# Binder side chains at the surface of PilT

The target is the twitching motility protein PilT from Eubacteriales, possibly a single domain of it.

Target sequence: MVTLIAGKKGTGKSKEIVKMANDMVAQVKGDAIFIDDDNRAMYDLLHELRFINIKEFPIETGEEFLGFICGLISNNYDIQKIFIDGILNCVKIEPDRLPAWFKKIEDISTAFSVDFIITMNYELPLPEALQNYMR

Starting design: MSENARRLLENAAKLVEILLSFEDEELLDVVRAKKKVIRRFGNFESFKSKRRREGSSEEREEFRAYLDLLMEILDFLEARAEASQ

Co-folded model of the target and the binder:
């Protein structure tokens, strides 16, 4: 399942996704991954969550990020949840490409039974194609 | 074939199906990023799952063969994507 938390910068999305990750990690039998564009959230996360700073990898585009996600799953097929804080700070995705990008995330989610929880700085309203992912 | 090897082959098939769903222009970036992750995390010692701590030598060998197969497939897909550029 893909869950999108979207809204303007400064509306508490990073705090919300950190709280969600900490609340949910006890229910994960396999592994849970938390991806961010800097290390600040790491200090608030329970150490059961595997933290990844995306800036340690030469990943700049939405397609490169999808390859990165596929690489993580190739290396660990016990991943059950992936939290992504600030997807548009992590990588560059043109607004008109967002529906196709989220469809690929959904395809990966379905194929491997991985739940994605994603925050996105975006001035509402969302395109109609993305509204089905909204929490 | 062992249960572990069967599961690894099923996962490889799913990964390939996802990769083949990308347009050729997109596929090159996807494949290159995936190869970087596999190289970075190697044999999964630093990324090993909570449930795989007790892997036998046979299971570790099966996993290595699986990663080798994936890298061969990724090399093929990379070449295909480059040819269509």
């Amino acid at each position: 399942m893909v869950t999108l938390i979207a809204g303007k910068k400064g509306t508490g999305k990073s705090k919300e996704i950190v709280k969600m990750a900490n609340d949910m990690v006890a229910q994960v039998k396999g592994d849970a991954i938390f991806i961010d564009d800097d290390n600040r959230a790491m200090y608030d996360l329970l150490h059961e969550l595997r933290f990844i700073n995306i800036k340690e990898f030469p990943i700049e585009t939405g397609e490169e990020f999808l390859g990165f996600i596929c690489g993580l799953i190739s290396n660990n097929y016990d991943i059950q949840k992936i939290f992504i804080d600030g997807i548009l700070n992590c990588v560059k995705i043109e607004p008109d490409r967002l529906p196709a990008w989220f469809k690929k995330i959904e395809d990966i989610s379905t194929a491997f039974s991985v739940d994605f929880i994603i925050t996105m700085n975006y001035e509402l309203p969302l395109p109609e194609a993305l509204q089905n992912y909204m929490r | 074939m062992s249960e572990n090897a069967r599961r690894l082959l099923e996962n490889a098939a799913k990964l390939v199906e996802i990769l083949l769903s990308f347009e050729d222009e997109e596929l090159l970036d996807v494949v290159r990023a995936k190869k970087k992750v596999i190289r970075r995390f190697g044999n999964f010692e630093s990324f090993k799952s909570k449930r795989r701590r007790e892997g036998s030598s046979e299971e570790r060998e099966e996993f290595r063969a699986y990663l080798d197969l994936l890298m061969e497939i990724l090399d093929f897909l990379e070449a295909r994507a480059e040819a269509s550029q």

The starting design is a helical minibinder of 85 residues. Its first helix lies against target Y77 and the helix bearing K104, I108 and F112. Its second follows another target helix from E63 to L72, and the loop beyond reaches target R50, N76 and D78. All structures and effects on binding described here are computed predictions, not measurements.

Each round mutates the working design, meaning the best so far, and is judged against it. Mutated positions belong to the binder, and the partners they contact belong to the target.

## The loop and the first two helices

Round 1 tests S49M, at a loop serine resting against target N76 and D78. According to the structural model, the mutation leaves binding unaffected. Methionine keeps both partners and adds Y77, but the extra reach brings no evident benefit, and serine stays.

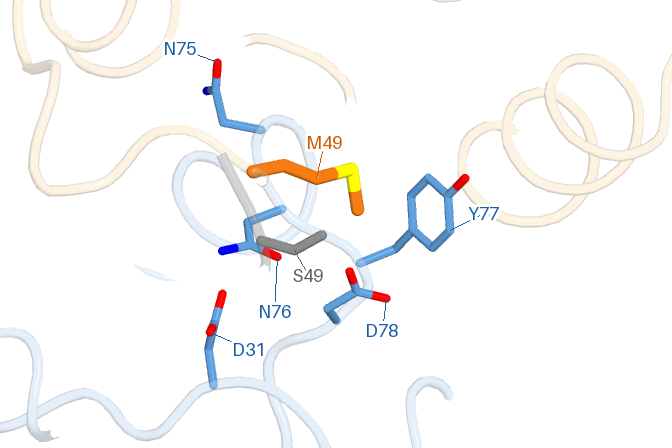
S49M beside target N76, Y77 and D78, with the old side chain gray, the new one orange and target residues blue. These views use one predicted model apiece and draw its polar contacts as dashes; the description keeps to bonds found in a majority of the models.

Round 2 combines R7K+S21A+A33E. In helix 1, R7 grazes target Y77 and S21 hydrogen bonds to K104, while A33 in helix 2 sits against E64 and G67. Predicted binding worsens sharply, and the variant cannot be placed reliably. Removing the serine hydroxyl or crowding a glutamate against target E64 could each be costly, but their effects are not separated.

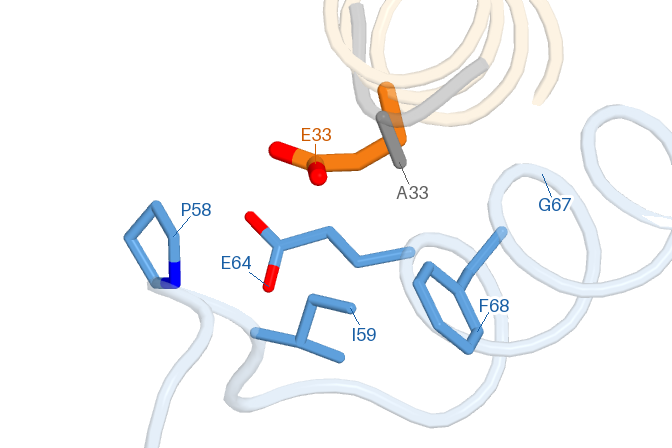
A33E with target E64, G67 and F68.

Round 3 introduces I18D in helix 1, where isoleucine contacts target D107 and I108. When aspartate goes into the binder, predicted affinity falls steeply. No dependable binding mode emerges, probably because a nonpolar contact gives way to a negative charge beside D107.

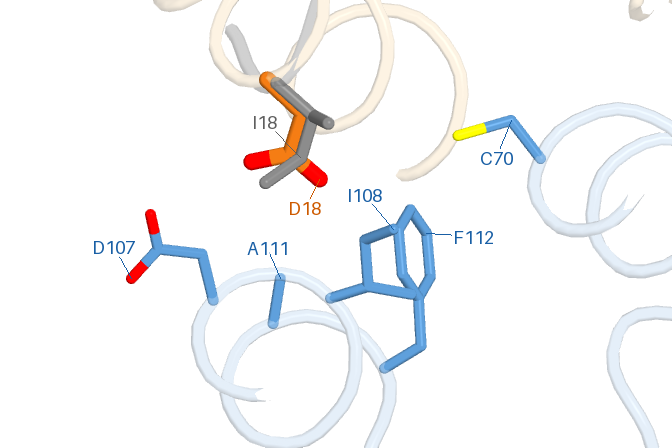
I18D laid onto the earlier design's pose, near target D107, I108 and F112.

Round 4 makes V37Q+F47Y+K48A. V37 in helix 2 meets target F68, G71 and L72. In the loop, F47 lies against I33, R50 and L72 and bonds to N76 through its backbone, while K48 brushes D31 and N76. Carrying these mutations, the binder is impaired in predicted binding, and its placement is uncertain. Two largely nonpolar sites receive bigger, more polar groups, although no single mutation can be blamed.

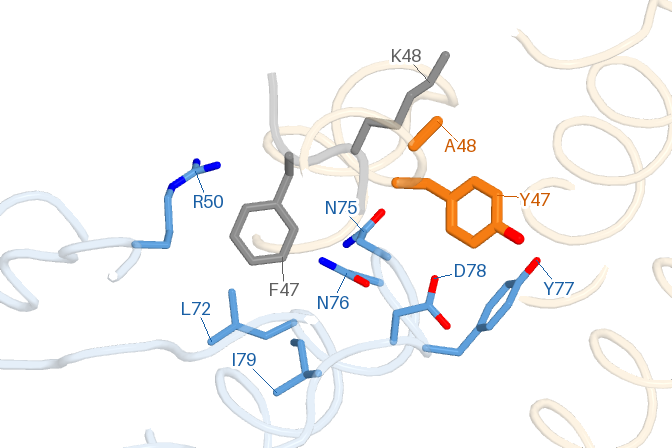
F47Y+K48A laid onto the earlier design's pose, near target R50, L72 and N76.

Round 5 tests F22Y, just after helix 1, where the ring lies against target L66 and K104. What the mutation does, in the model, is greatly reduce binding. The complex is no longer predicted with confidence, which suggests that the site lacks room or a partner for the added hydroxyl.

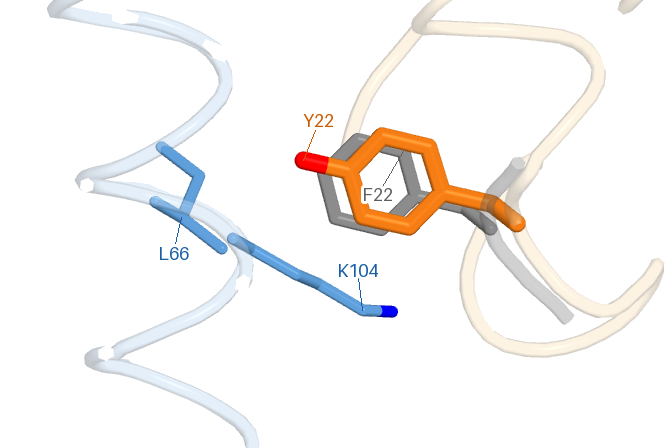
F22Y with target L66 and K104.

Round 6 makes V37T alone, at the valine facing target F68, G71 and L72. According to the structural model, it increases binding, and it enters the working design. Threonine keeps all three partners, while binder K36 loses target P58 and binder R40 loses its salt bridge to E56. These contacts do not explain the gain, though threonine, unlike glutamine, preserves valine's compact, branched shape.

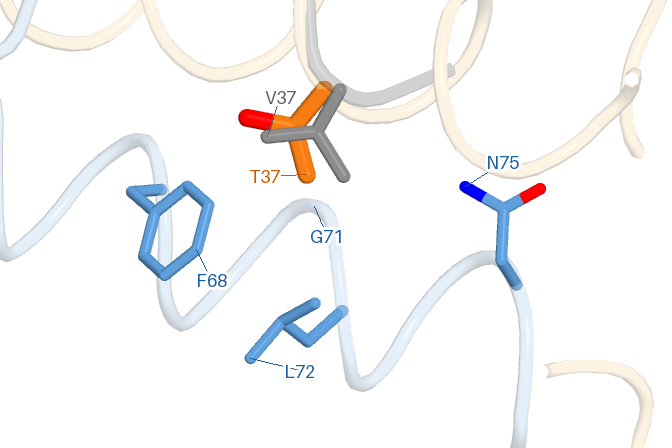
V37T with target F68, G71 and L72.

## Around target Y77 and F57

Round 7 combines R7F+F41Q+K50A. R7 now rests on target Y77, F41 in helix 2 contacts F57, F68, L72 and N75, and K50 in helix 3 only skims D31, D78 and nearby residues. Predicted binding worsens. F7 retains Y77, but Q41 keeps only L72 and A50 has no steady partner. Losing the ring at position 41 is a plausible cause, though it is not tested alone.

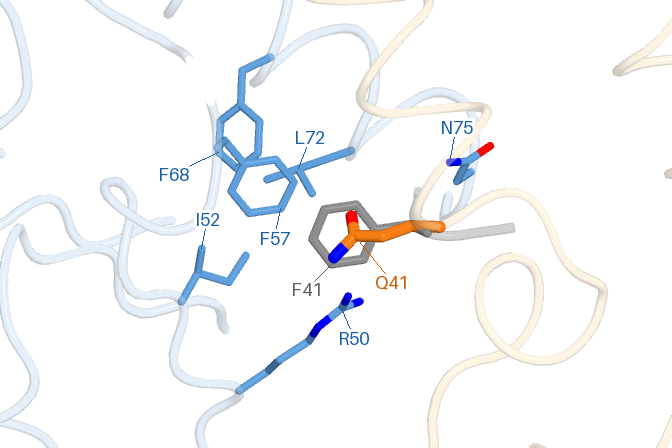
F41Q with target F57, F68, L72 and N75.

Round 8 tests L8V, at a helix 1 leucine lying against target Y77. With valine in the binder, predicted affinity falls. The shorter side chain hardly reaches the tyrosine, and the hydrogen bond from binder Y66 to the target S74 backbone is among the contacts lost elsewhere. Leucine's length appears to matter.

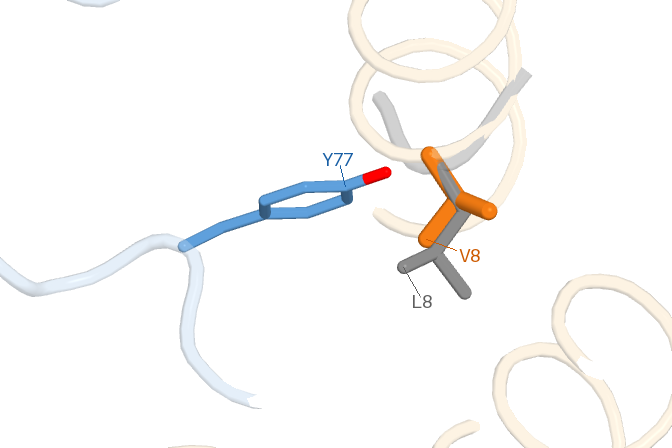
L8V with target Y77.

Round 9 introduces R40Y in helix 2, where arginine contacts target F57 and hydrogen bonds to the E56 backbone. Carrying tyrosine, the binder is unchanged in predicted binding. The F57 contact survives without the hydrogen bond, so the charge seems dispensable. Arginine remains.

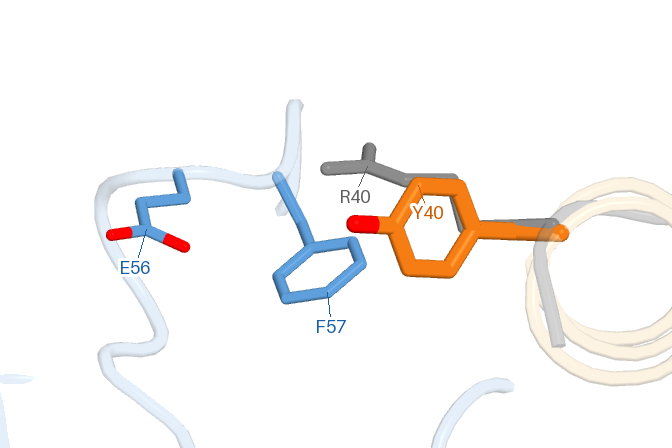
R40Y with target E56 and F57.

## The target helix from E63 to S74

Round 10 makes N11E+L15F+S46D. In helix 1, N11 touches target F112 and L15 touches S74 and F112, while the backbone of loop residue S46 bonds to R50. The computed effect is to boost binding, and all three mutations are carried forward. E11 and D46 keep the old contacts, whereas F15 adds C70 and I73. Fuller nonpolar packing is a likely contributor, but the credit belongs to the set.

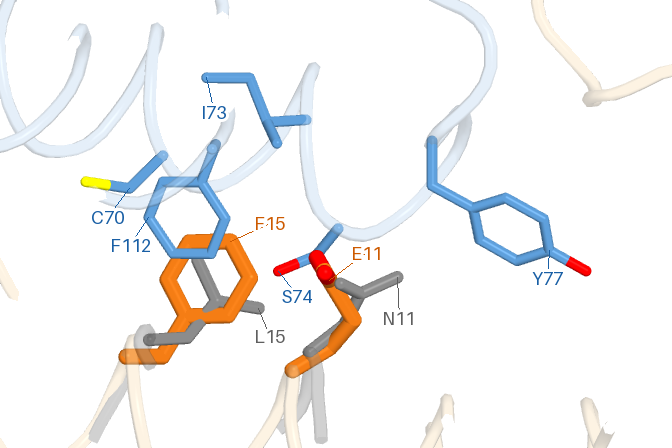
N11E+L15F with target C70, I73, S74 and F112.

Round 11 tests V30H in helix 2, where valine lies against target E63. According to the structural model, the mutation greatly decreases binding. No trustworthy pose results, so the cause is unclear; the larger, polar ring may fit poorly among its present neighbours.

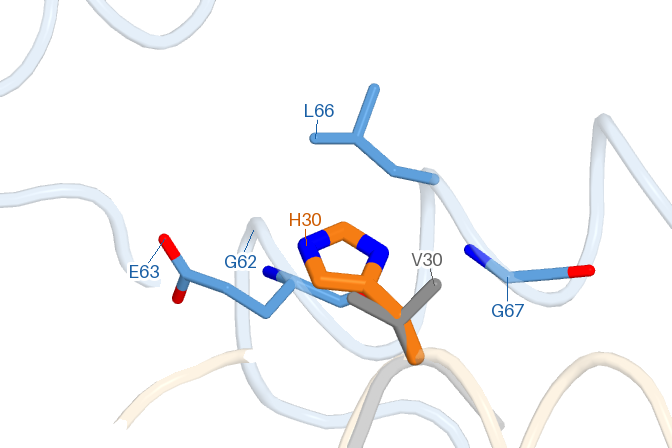
V30H laid onto the earlier design's pose, near target E63, L66 and G67.

Round 12 introduces K34F, one helical turn further on. The lysine runs across target G67, C70 and G71 and hydrogen bonds to S74. Predicted binding improves, and the mutation is kept. Phenylalanine covers all four residues without that bond, and binder D29 gains a hydrogen bond to target T61. Glycines leave a helix surface exposed, which probably suits a broad nonpolar side chain.

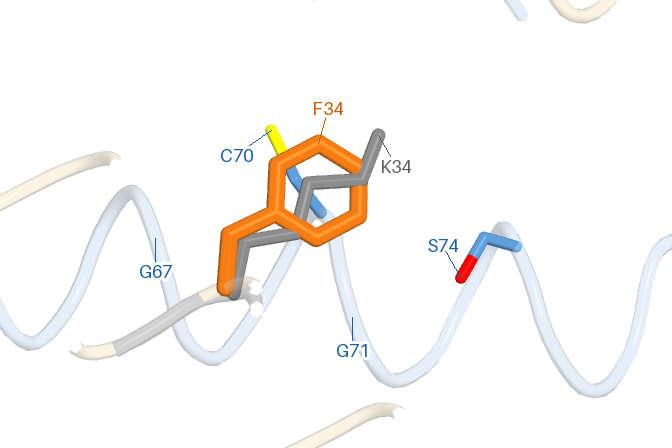
K34F with target G67, C70, G71 and S74.

Round 13 makes E26D in helix 2, where glutamate forms a salt bridge with target R97 but also touches the like-charged E63. When aspartate takes its place, predicted affinity holds. Both the attraction and the repulsion persist, so shortening the acid seems to matter little. Glutamate stays.

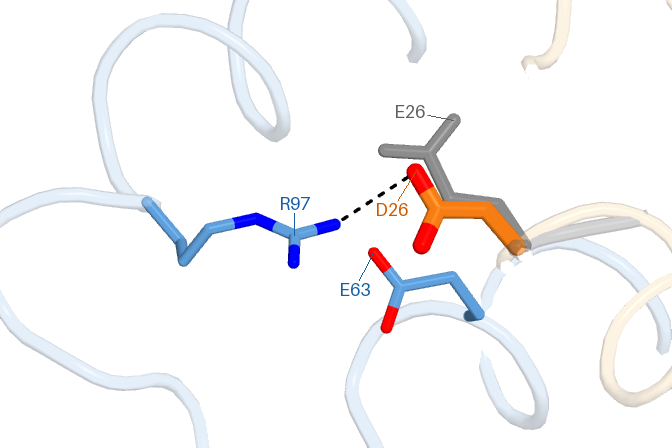
E26D with target E63 and R97.

Round 14 combines E11M+V30H+F63L. E11 touches target F112, V30 touches E63, and F63 in helix 4 rests on N75 and Y77. Carrying all three, the binder is unchanged in predicted binding, and none is adopted. M11 adds I73 and Y77, while L63 only grazes S74 and Y77. H30 now contacts L66, G67 and C70 and bonds to the G67 backbone. The contrast with round 11 suggests that histidine's effect depends on context, whether binder F34 or the accompanying mutations.

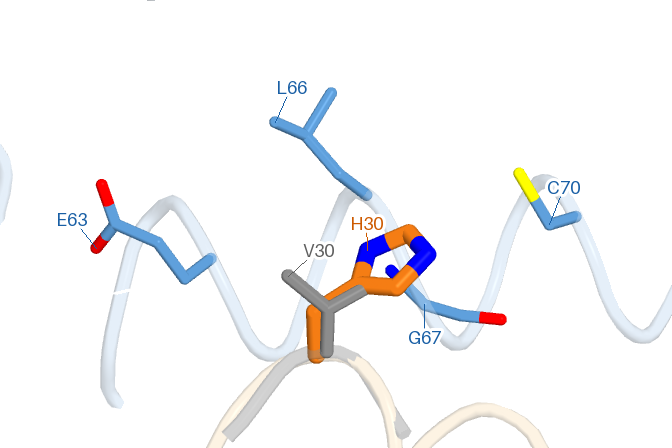
V30H with target L66, G67 and C70.

Round 15 tests F34V, at the ring spanning target G67, C70, G71 and S74. In the model, its effect is to reduce binding. Valine reaches only G67, and binder D29 loses its bond to target T61. A short nonpolar side chain apparently leaves too much of this patch uncovered.

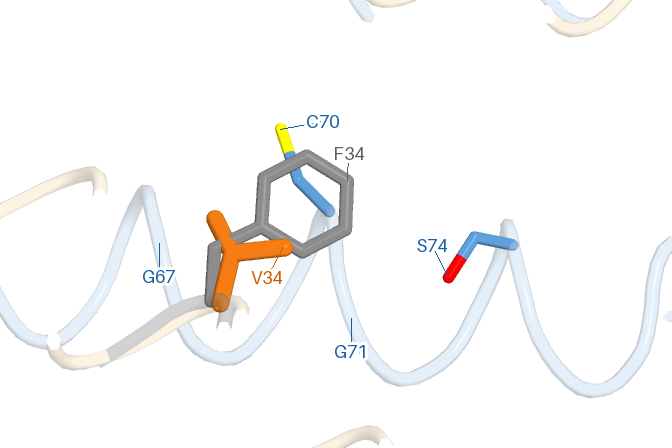
F34V with target G67, C70, G71 and S74.

## Target N75 and the neighbouring helical surfaces

Round 16 introduces G42Y in helix 2, where glycine makes only passing contact with target N75. According to the structural model, binding is unaffected. Although binder I38 and K48 gain backbone hydrogen bonds to the target, the tyrosine itself scarcely meets N75, suggesting a peripheral position. Glycine is retained.

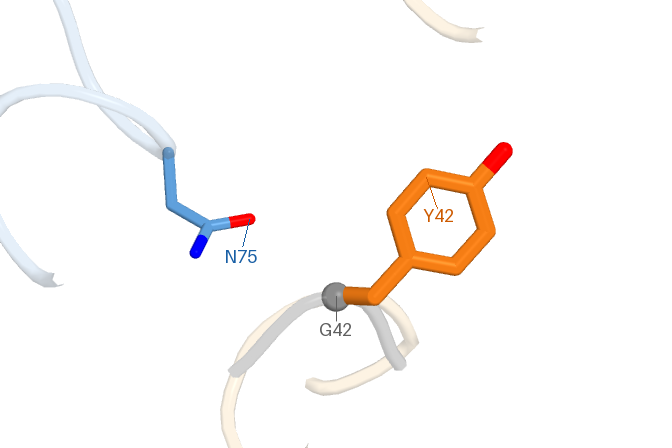
G42Y with target N75.

Round 17 makes F34M, again replacing the ring over target G67, C70, G71 and S74. Predicted binding holds, and phenylalanine stays. Methionine contacts only G67 and C70, yet fares as well. Together with lysine and valine, this suggests that the site favors a large nonpolar side chain, which need not be aromatic.

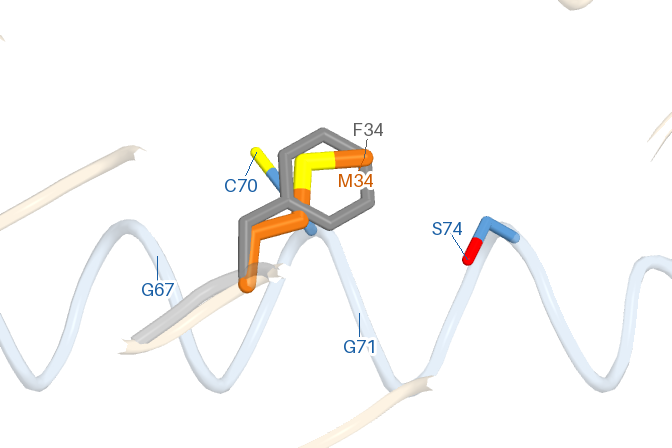
F34M with target G67, C70, G71 and S74.

Round 18 tests R52Q in helix 3, where arginine hydrogen bonds to the side chain and backbone of target N75. With glutamine in the binder, predicted affinity rises, and the mutation joins the working design. Q52 bonds to the backbones of N75 and Y77 and lies against N76 and Y77. Binder K48 also gains bonds to target R50 and N75, and binder S49 to D78. The shorter amide, able to both donate and accept hydrogen bonds, may let the two loops fit together better.

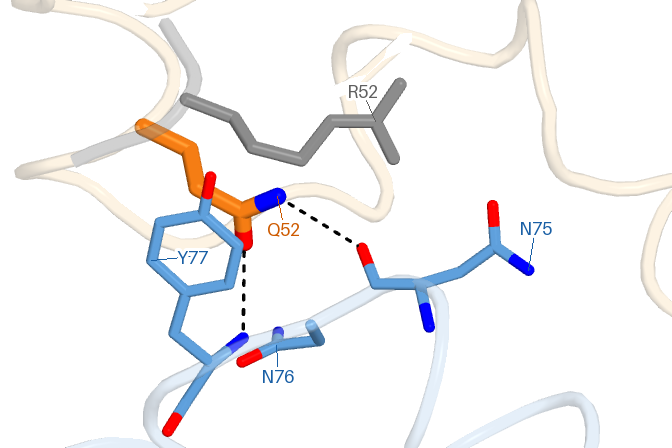
R52Q with target N75, N76 and Y77.

Round 19 introduces K14W in helix 1, where lysine contacts target A111 and F112 and bonds to the A111 backbone. Carrying tryptophan, the binder is unchanged in predicted binding. Both partners remain but the bond disappears, perhaps offset by the larger nonpolar surface. Lysine stays.

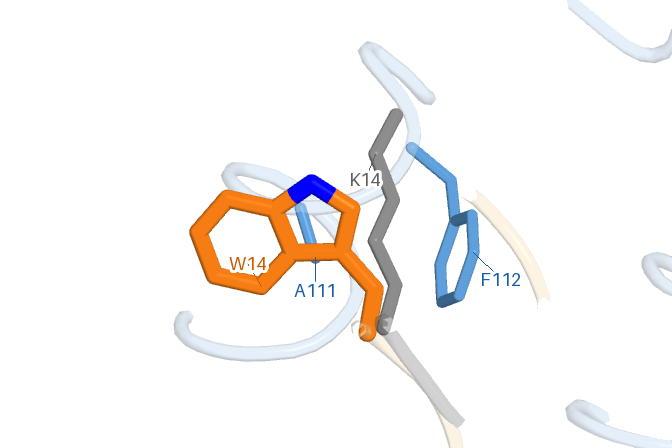
K14W with target A111 and F112.

## What PilT asks of a binder

The best design carries N11E+L15F+K34F+V37T+S46D+R52Q. It is predicted to bind far better than the starting design, and its interface is modelled with confidence.

Final design: MSENARRLLEEAAKFVEILLSFEDEELLDVVRAFKKTIRRFGNFEDFKSKRQREGSSEEREEFRAYLDLLMEILDFLEARAEASQ

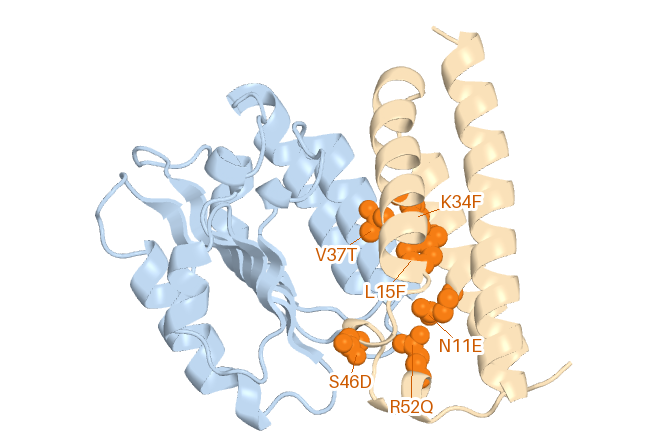
The whole final complex, with the target pale blue, the binder pale orange and side chains that differ from the start as orange spheres.

The predictions favor nonpolar coverage of the target helix from L66 to S74 and the adjacent I108 and F112. On the binder, that means phenylalanine or methionine at 34, phenylalanine at 22 and isoleucine at 18, with compact threonine at 37 and leucine at 8 reaching target Y77. Phenylalanines at 15, 41 and 47 also appear to carry the interface, though the evidence comes from combined mutations. At the target loop from N75 to D78, the predictions favor a hydrogen bond network involving glutamine at binder position 52.

They disfavor aspartate at binder position 18, tyrosine at 22 and shortening to valine at 8 or 34, and they make histidine at 30 a risk that depends on context. Binder positions 14, 26, 40, 42 and 49 tolerate the replacements tried, with no predicted gain.